The starting design is an 82-residue helical minibinder that lays its third and fourth helices across the β-strands of its target, phosphoribosylformylglycinamidine synthase from Leptospirillum ferriphilum. All structures and binding effects here are computed, not measured.

Target sequence: MDLKHLGAGLSWAPVEIPGGATTETSVGYAGVRYWFNRSFGLDAGLGFGFSEISPGTDFLTTLHVEPMVAFAETSHTILYGNLDLMPGIVSGNASTFAFQISAGIGIEHALEDMPRLALYGQWDPFSLNLYGPGGNNPTEVGLGFLGSVMNVDIGFRYYF

Starting binder: DIEDLLAFAASGSPEEKIEYIKDVRDDVDDDDDDDEGESKLFFGAFTALIGMYKASRSGDDSAFEFRDLFFEALAKYFERSR

Co-folded model of the target and the binder:
């Protein structure tokens, strides 16, 4: 299979933000994905989300930088491991920092009827979260080890 | 039809999603290794991911069944890639 070079599309991933309604926080990403060769790729994007952290609404802006290593390939499908780096800024009640690292497994499949269009899904069971609440407050650290079913990322990439 | 599959993945109950994934698995086991089987495996895996996400948000134990079905689909893909 000839490897697709550059794709662009949209992604949807839930993100946990400390102190907010994390189960309802969704981050949409607009992103690009590039496969350098059959083994290595990079996905990068810009995401936005919000959380209602008392006393109000905080807005999260994130970068999404995701190196990928393919470990299996079929005619239309790539299986890959990923490391997802998501630095972000929380705005609203206070301006502060959020940062998430996650790792897991993904699958990308080119559609039979539209082979330039690929859907993908990822499950990232390992995560590390940093959140700075602002002011003189210390940085909060969260570890999500066996969040085995919580970090799912889905989306599409249209390859030119 | 991709549009119907995506709508089902978004709106189907956990039980309906599990039944769909298992039906796809059984169909793929009966079919030769071809492009249609590859597509069926993907949509089974994709549905399992969405089911896993929704079940985990509601605290539903079906999240673990979706996880197992997702891994089963990955294993079949790995076998196809060899």
């Amino acid at each position: 299979m000839d490897l697709k070079h550059l794709g662009a599309g949209l992604s949807w991933a839930p993100v946990e933000i400390p102190g907010g309604a994390t189960t309802e926080t969704s981050v949409g990403y607009a992103g690009v994905r590039y496969w350098f060769n059959r083994s290595f790729g990079l996905d990068a994007g810009l995401g936005f989300g919000f959380s209602e952290i008392s006393p109000g609404t905080d807005f999260l802006t994130t970068l999404h930088v995701e190196p990928m290593v393919a470990f299996a390939e079929t005619s239309h499908t790539i299986l890959y491991g990923n490391l997802d780096l998501m630095p972000g800024i929380v705005s609203g009640n206070a301006s502060t920092f959020a940062f998430q690292i996650s790792a897991g497994i993904g699958i990308e499949h080119a559609l039979e009827d539209m082979p330039r269009l690929a859907l993908y899904g990822q499950w990232d069971p390992f995560s590390l979260n940093l959140y700075g609440p602002g002011g003189n407050n210390p940085t909060e650290v969260g570890l999500g080890f066996l969040g085995s079913v919580m970090n799912v990322d889905i989306g599409f990439r249209y390859y030119f | 039809d991709i549009e119907d599959l995506l709508a089902f993945a978004a709106s189907g109950s956990p039980e309906e999603k599990i039944e769909y994934i298992k039906d796809v698995r059984d169909d793929v086991d009966d079919d030769d290794d071809d492009d249609e089987g590859e597509s069926k495996l993907f949509f089974g895996a994709f549905t399992a991911l969405i089911g896993m996400y929704k079940a985990s948000r509601s605290g539903d134990d079906s999240a673990f069944e979706f996880r197992d079905l997702f891994f089963e689909a990955l294993a079949k893909y790995f076998e196809r890639s060899r």

The interface is mostly hydrophobic. On helix 3, binder Phe42 rests against target Ile107, His109 and Leu119, while binder Phe46 and Ile50 cover target Ile154. Helix 4 lies over target Trp123 and Leu79. At one edge, binder Asp35 and Glu38 hydrogen-bond to the target's Thr74–Thr77 turn. Each step substitutes binder residues in the running best and is compared with it.

## Step 1

Problem: What is the expected binding outcome of p.Glu38Asp with p.Ala63Lys?

Solution: Probably improved binding, and this becomes the running best. The shorter Asp38 stops packing against target His76 but keeps the hydrogen bonds to target Thr74, Thr77 and the His76 backbone. Lys63 reaches target Met150, where alanine had no steady contact, and binder Tyr77 gains a hydrogen bond to target Thr77. Either substitution could be responsible.

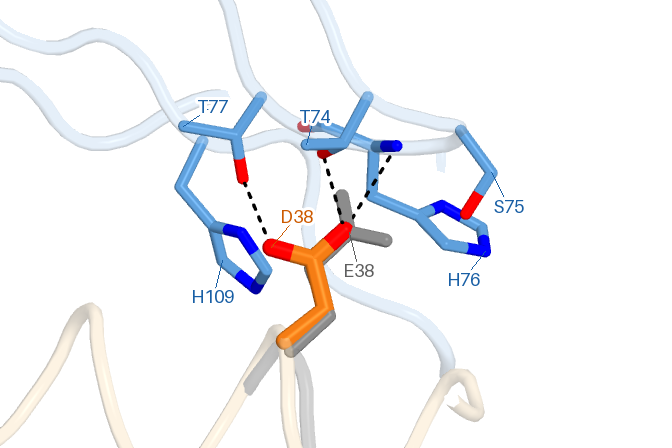
Binder p.Glu38Asp beside target Thr74, His76 and Thr77, with the old side chain gray, the new one orange and target residues blue. Each close-up shows one of several predicted models, with close polar atoms joined by dashes; some don't hold up in repeat predictions, and the text doesn't count them.

## Step 2

Problem: True or false: p.Phe42Met with p.Phe64Tyr weakens predicted binding.

Solution: True, it becomes much weaker. Met42 keeps target Ile107 and His109 but loses Leu119, and binder Asp35 lets go of the target's turn. Tyr64 gains contact with target Met150. A flexible methionine may fill the site less well than a flat ring, though the pair is not separated.

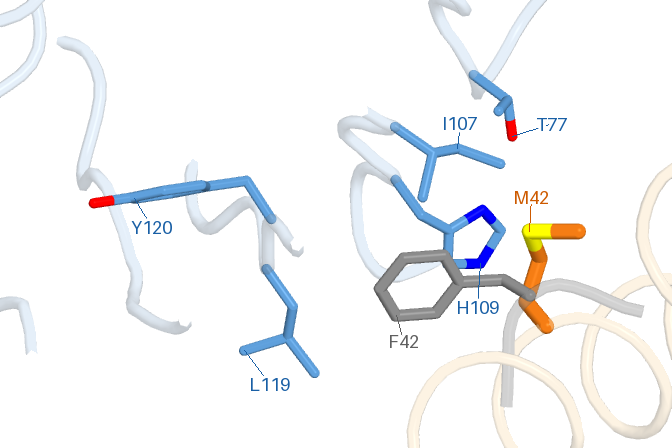
Binder p.Phe42Met among target Ile107, His109 and Leu119.

## Step 3

Problem: Are p.Glu36Leu, p.Phe46Val, p.Met52Leu and p.Tyr53Phe together a help, a hindrance or neither for predicted binding?

Solution: A hindrance. Val46 hardly reaches target Ile154, Leu52 loses target Met150, and Phe53 loses both target Trp12 and the hydrogen bond to target Ser26. Position 36 stays marginal. The losses along helix 3 may add up.

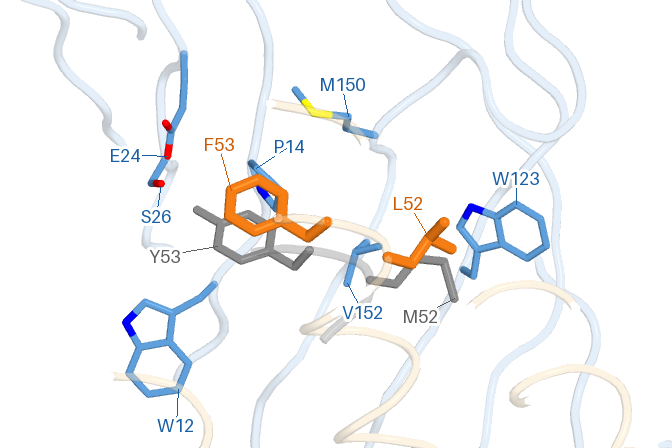
Binder p.Tyr53Phe and p.Met52Leu near target Trp12, Ser26, Trp123 and Met150.

## Step 4

Problem: Is predicted binding impaired by p.Tyr53Phe with p.Arg67Phe?

Solution: Yes, impaired. Phe67 lies against target Trp123, as arginine did. Phe53 keeps its hydrophobic partners and adds target Val149, but has no hydroxyl to offer target Ser26. That missing hydrogen bond, shared with step 3, is a plausible cause.

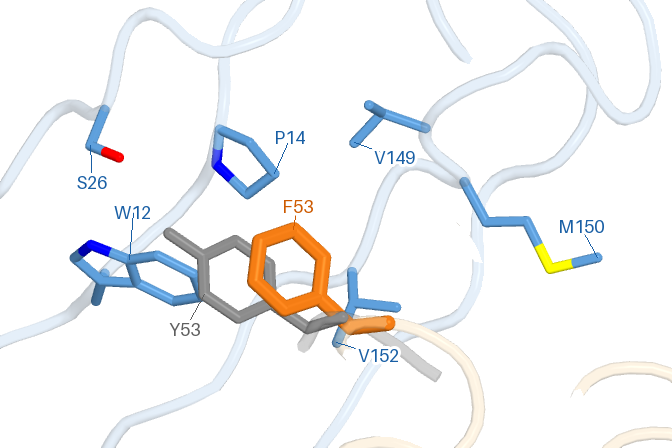
Binder p.Tyr53Phe beside target Trp12, Pro14, Ser26 and Val149.

## Step 5

Problem: Is the variant with p.Phe46Leu and p.Phe78Leu predicted to be the better binder?

Solution: No, predicted comparable, so the running best stands. Leu46 still covers target Ile154, and Leu78 keeps target Phe71 while trading Ala72 for Leu79. Both positions seem to need a sizeable hydrophobic group, though not necessarily a ring.

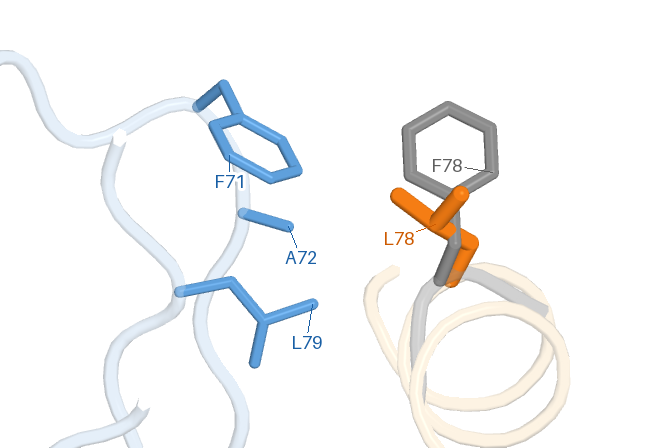
Binder p.Phe78Leu near target Phe71, Ala72 and Leu79.

## Step 6

Problem: What should p.Phe43Tyr with p.Phe64Tyr do to binding?

Solution: Probably leave it unchanged. Position 43 loses target Leu119, and neither tyrosine makes steady contact, so both look peripheral. Since Tyr64 is tolerated here, p.Phe42Met becomes the likelier culprit in step 2.

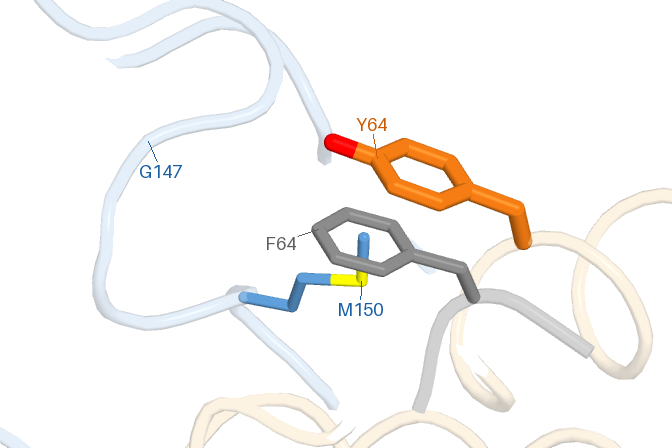
Binder p.Phe64Tyr near target Gly147 and Met150.

## Step 7

Problem: True or false: combining p.Asp35Glu, p.Glu36Lys, p.Phe43Tyr and p.Phe78Tyr makes a weaker binder in the model.

Solution: False; predicted binding barely shifts. Glu35 loses the hydrogen bonds to target Ser75 and His76, while the backbone of Lys36 gains one to target Glu112. Tyr43 again leaves target Leu119, and Tyr78 keeps target Ala72 but not Phe71. Gains and losses may cancel.

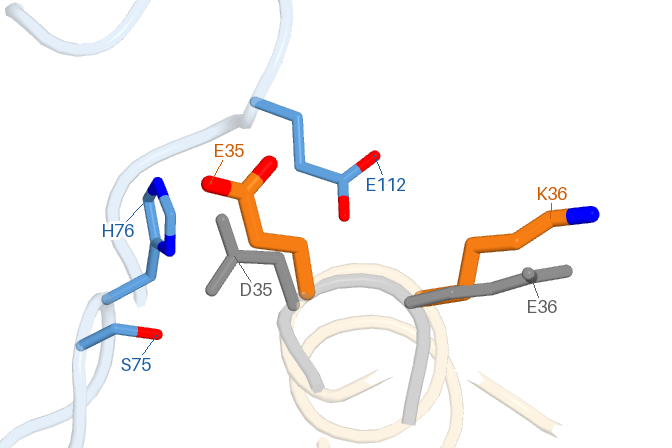
Binder p.Asp35Glu and p.Glu36Lys beside target Ser75, His76 and Glu112.

## Step 8

Problem: What is your verdict on the modelled effect of p.Met52Ala, p.Tyr53Asp, p.Phe64Ile and p.Ser81Arg: help, hindrance or neither?

Solution: A major hindrance, and the binder can no longer be placed reliably. Met52 had covered target Trp123 and Met150, and Tyr53 target Trp12, Pro14 and Val152. Stripping that bulk and bringing a charge to a hydrophobic patch could explain it. Phe64 only grazed the target, but arginine replacing Ser81 beside target Ala72 may contribute.

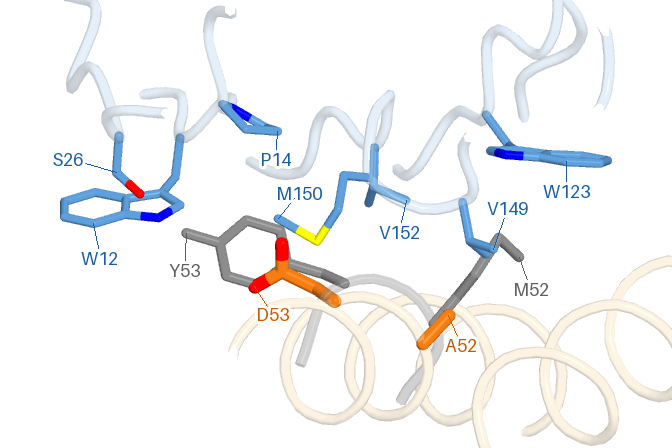
Binder p.Tyr53Asp and p.Met52Ala with target Trp12, Pro14, Trp123 and Val152.

## Step 9

Problem: Do p.Ile2Val, p.Phe46Asp, p.Ile50Glu and p.Arg80Leu together impair expected binding?

Solution: Yes, severely, leaving no trustworthy arrangement of the complex. Ile2 and Arg80 only brushed target Leu111 and Thr74, respectively, whereas Phe46 and Ile50 both covered target Ile154. The likely problem is two carboxylates, which are costly to remove from water, facing a nonpolar side chain.

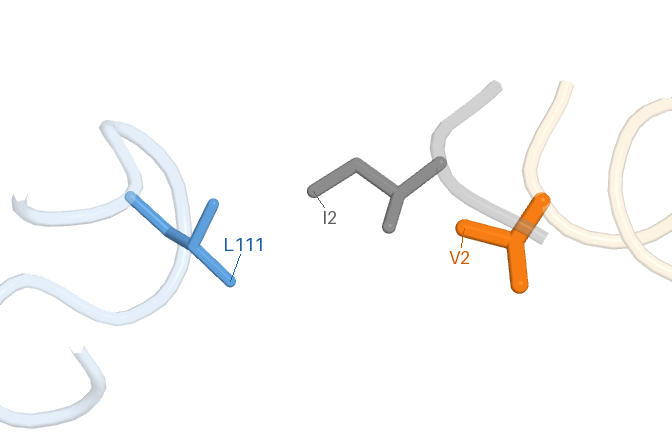
Binder p.Ile2Val near target Leu111, with the variant laid onto the earlier design's pose.

## Step 10

Problem: Is the p.Leu49Gln and p.Phe71Asn variant predicted to bind better?

Solution: No, predicted far worse. Gln49 stays over target Gly121 and Gln122, even adding a hydrogen bond to the latter's backbone, and Asn71 still meets target Trp123. However, binder Phe46 slips off target Ile154, and binder Asp35 off target His76. One new bond probably cannot repay placing two polar amides in a hydrophobic interface.

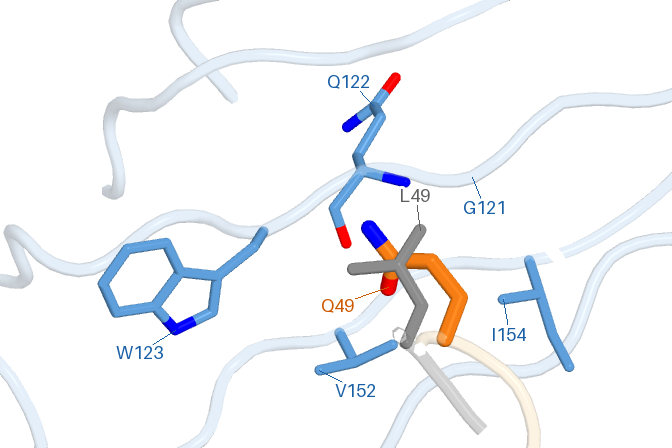
Binder p.Leu49Gln over target Gly121, Gln122 and Trp123.

## Step 11

Problem: What binding outcome is expected from p.Ile50Asn with p.Met52Glu?

Solution: Probably diminished binding. Asn50 scarcely touches target Ile154, and Glu52 keeps target Met150 but leaves Trp123. Binder Tyr53 and Arg57 pick up target Glu24, apparently too little to offset the lost hydrophobic cover.

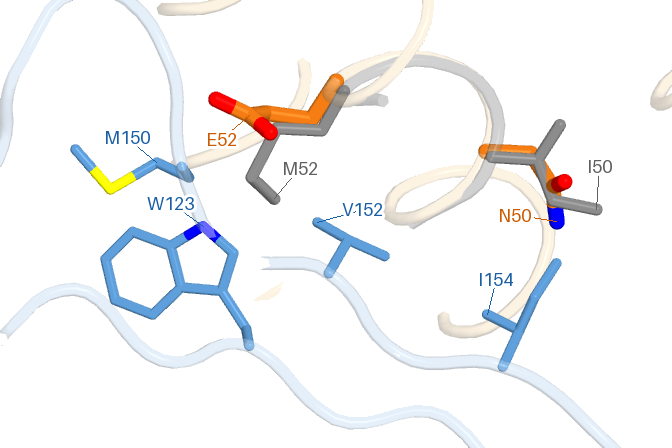
Binder p.Met52Glu and p.Ile50Asn near target Trp123, Met150 and Ile154.

## Step 12

Problem: True or false: p.Leu6His with p.Phe42Asn lowers predicted affinity.

Solution: True, sharply, and the model finds no dependable placement. Leu6 had no steady target contact, although histidine could disturb the binder's own fold. A small polar asparagine is unlikely to replace Phe42 against target Ile107, His109 and Leu119, an inference consistent with step 2.

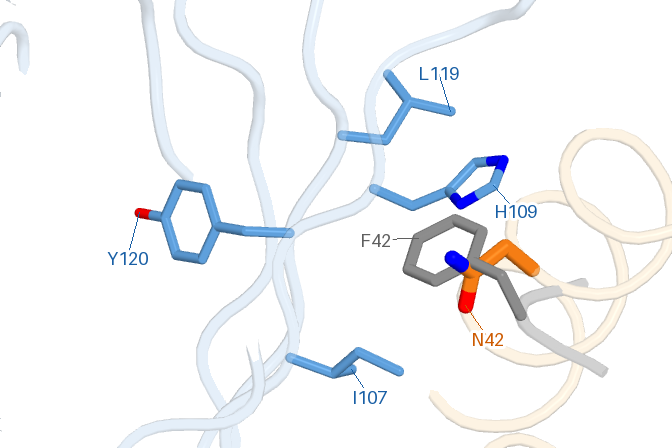
Binder p.Phe42Asn with target Ile107, His109 and Leu119.

## Step 13

Problem: Would you expect p.Arg57Glu with p.Arg80Ser to help binding, hinder it or do neither?

Solution: Hinder it, by the prediction. The arginines made only glancing contact, Arg57 with target Glu24 and Ser26, and Arg80 with target Thr74. Glu57 may be repelled by target Glu24. Binder Asp35 also loses target His76, but the local contacts do not clearly explain the result.

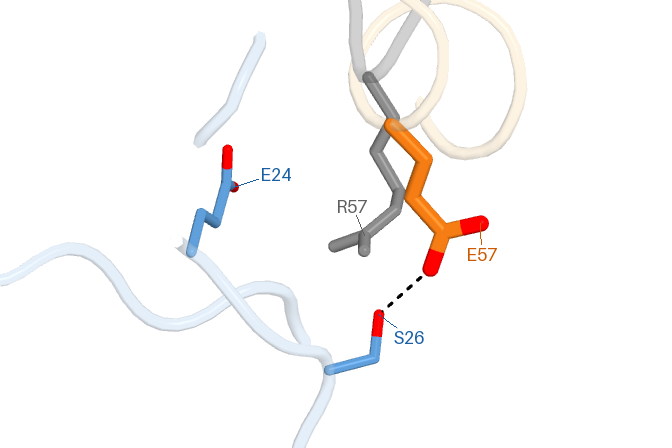
Binder p.Arg57Glu near target Glu24 and Ser26.

## Step 14

Problem: Is computed binding impaired by p.Ser39Asp, p.Arg67Ala, p.Tyr77Val and p.Ser81Ala?

Solution: No, it is preserved, though the set is not carried forward. Asp39 hydrogen-bonds to target His109 but sits near the like-charged Glu112. Ala67 still touches target Trp123, and Ala81 shifts from target Ala72 to Glu73. Val77 loses its hydrogen bond and some reach but retains target Thr77 and Leu79, while binder Leu74 gains target Ile107. Long side chains at 67 and 77 appear dispensable.

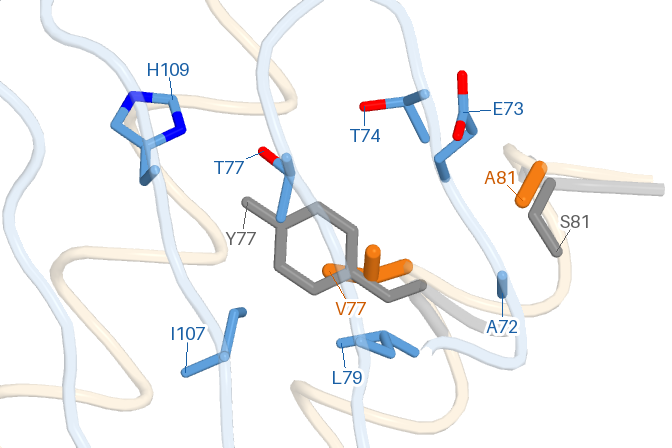
Binder p.Tyr77Val and p.Ser81Ala near target Ala72, Glu73, Thr77 and Leu79.

## Step 15

Problem: Is the variant carrying p.Ser11Asn and p.Phe78Ile predicted to be the better binder?

Solution: Yes, predicted better, and it becomes the running best. Position 11 makes no steady contact before or after. Ile78 keeps target Phe71 and releases Ala72, while binder Leu74 gains target Ile107. Helix 4 may settle more snugly, but step 5 gained that same contact without benefit, so the cause is uncertain.

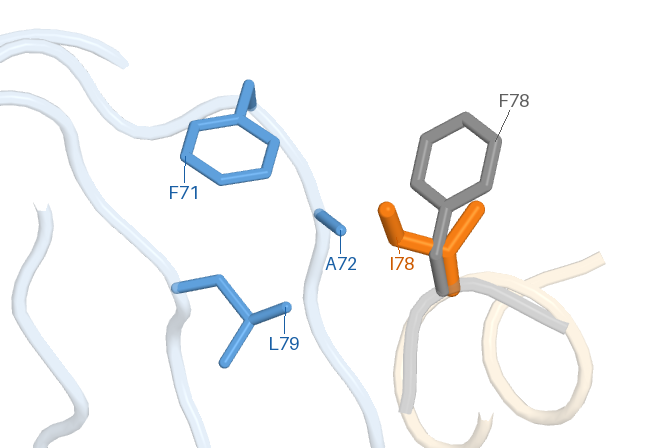
Binder p.Phe78Ile beside target Phe71, Ala72 and Leu79.

## Step 16

Problem: What is the expected effect of p.Asp34Glu with p.Phe46Tyr on binding?

Solution: Probably little change, and the running best stays. Loop position 34 has no steady target partner either way. Tyr46 covers target Ile154 as phenylalanine did, suggesting that a hydroxyl is acceptable while the nonpolar bulk remains.

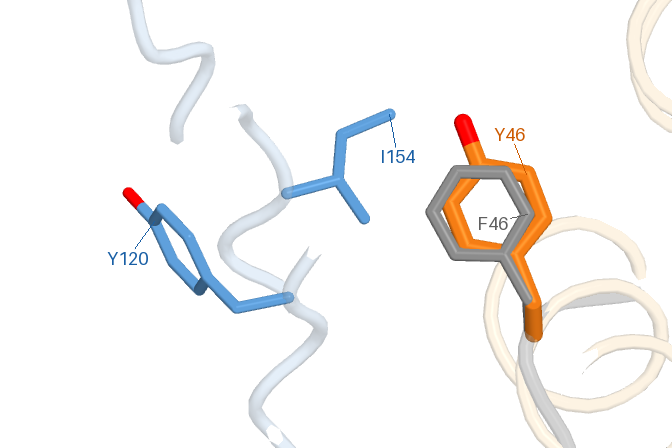
Binder p.Phe46Tyr near target Tyr120 and Ile154.

## Step 17

Problem: True or false: p.Glu36Asp with p.Tyr77Lys is predicted to weaken binding.

Solution: True, it becomes weaker. Position 36 loses its backbone hydrogen bond to target Glu112 and brings a like charge close to it. Lys77 still bonds to target Thr77 but loses Thr74 and Leu79, and binder Asp38 loses a bond to target Thr77. As valine was tolerated at 77, charge seems a likelier problem there than the missing ring.

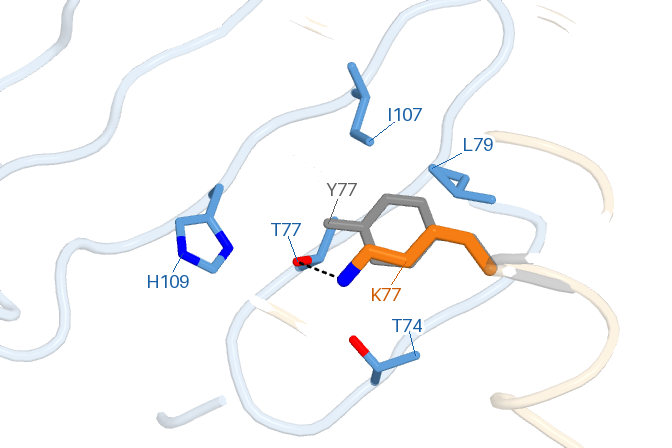
Binder p.Tyr77Lys among target Thr74, Thr77, Leu79 and Ile107.

## Step 18

Problem: Are p.Leu49Val, p.Arg67Ala, p.Phe71Leu and p.Tyr77Val together a predicted help, a hindrance or neither?

Solution: A help, and all four are kept. Val49 gives up target Gln122 and Trp123, retains Gly121 and Val152, and gains Ile154. Ala67 and Leu71 still meet target Trp123, and Val77 touches only target Leu79. Binder Ala45 now reaches target Ile107, and binder Ile78 target Leu79. Smaller nonpolar side chains may let the helices sit closer, though no single substitution can be credited.

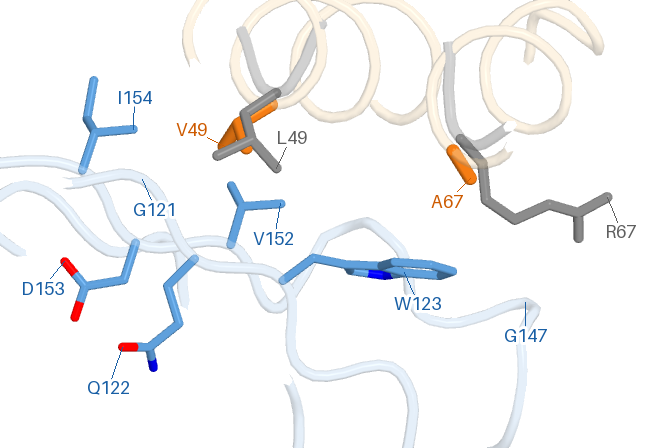
Binder p.Leu49Val and p.Arg67Ala near target Gly121, Trp123, Val152 and Ile154.

## The resulting design

The best design overall combines steps 1, 15 and 18. It is predicted to bind far better than the starting design, with a confidently modelled interface.

Final binder: DIEDLLAFAANGSPEEKIEYIKDVRDDVDDDDDDDEGDSKLFFGAFTAVIGMYKASRSGDDSKFEFADLFLEALAKVIERSR

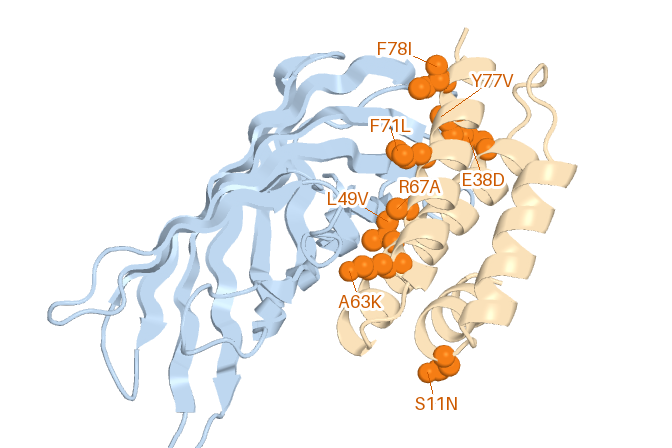
The whole final complex, with the target pale blue, the binder pale orange and side chains that differ from the start as orange spheres.

## What the target wants

The predictions favor a continuous hydrophobic face on helices 3 and 4, although every inference comes from substitutions made in groups. Binder position 42 does best with phenylalanine against target Ile107, His109 and Leu119. Target Ile154 wants nonpolar cover from phenylalanine, leucine or tyrosine at binder 46 and isoleucine at 50. Binder Met52 suits target Trp123, and binder Tyr53 offers both a ring for target Pro14 and Val152 and a hydroxyl for Ser26.

Elsewhere, compact nonpolar residues are favored: binder Val49 over target Gly121, binder Ala67 and Leu71 on target Trp123, and binder Leu74, Val77 and Ile78 around target Leu79. Polar contacts belong at the edges, where binder Asp38 holds the target's Thr74–Thr77 turn and binder Arg57 forms a salt bridge with target Glu24.

The predictions argue against charged or small polar side chains at binder 42, 46, 49, 50, 52, 53 and 71, even when they add a hydrogen bond. More tentatively, they disfavor lysine at binder 77 and an acid at binder 57.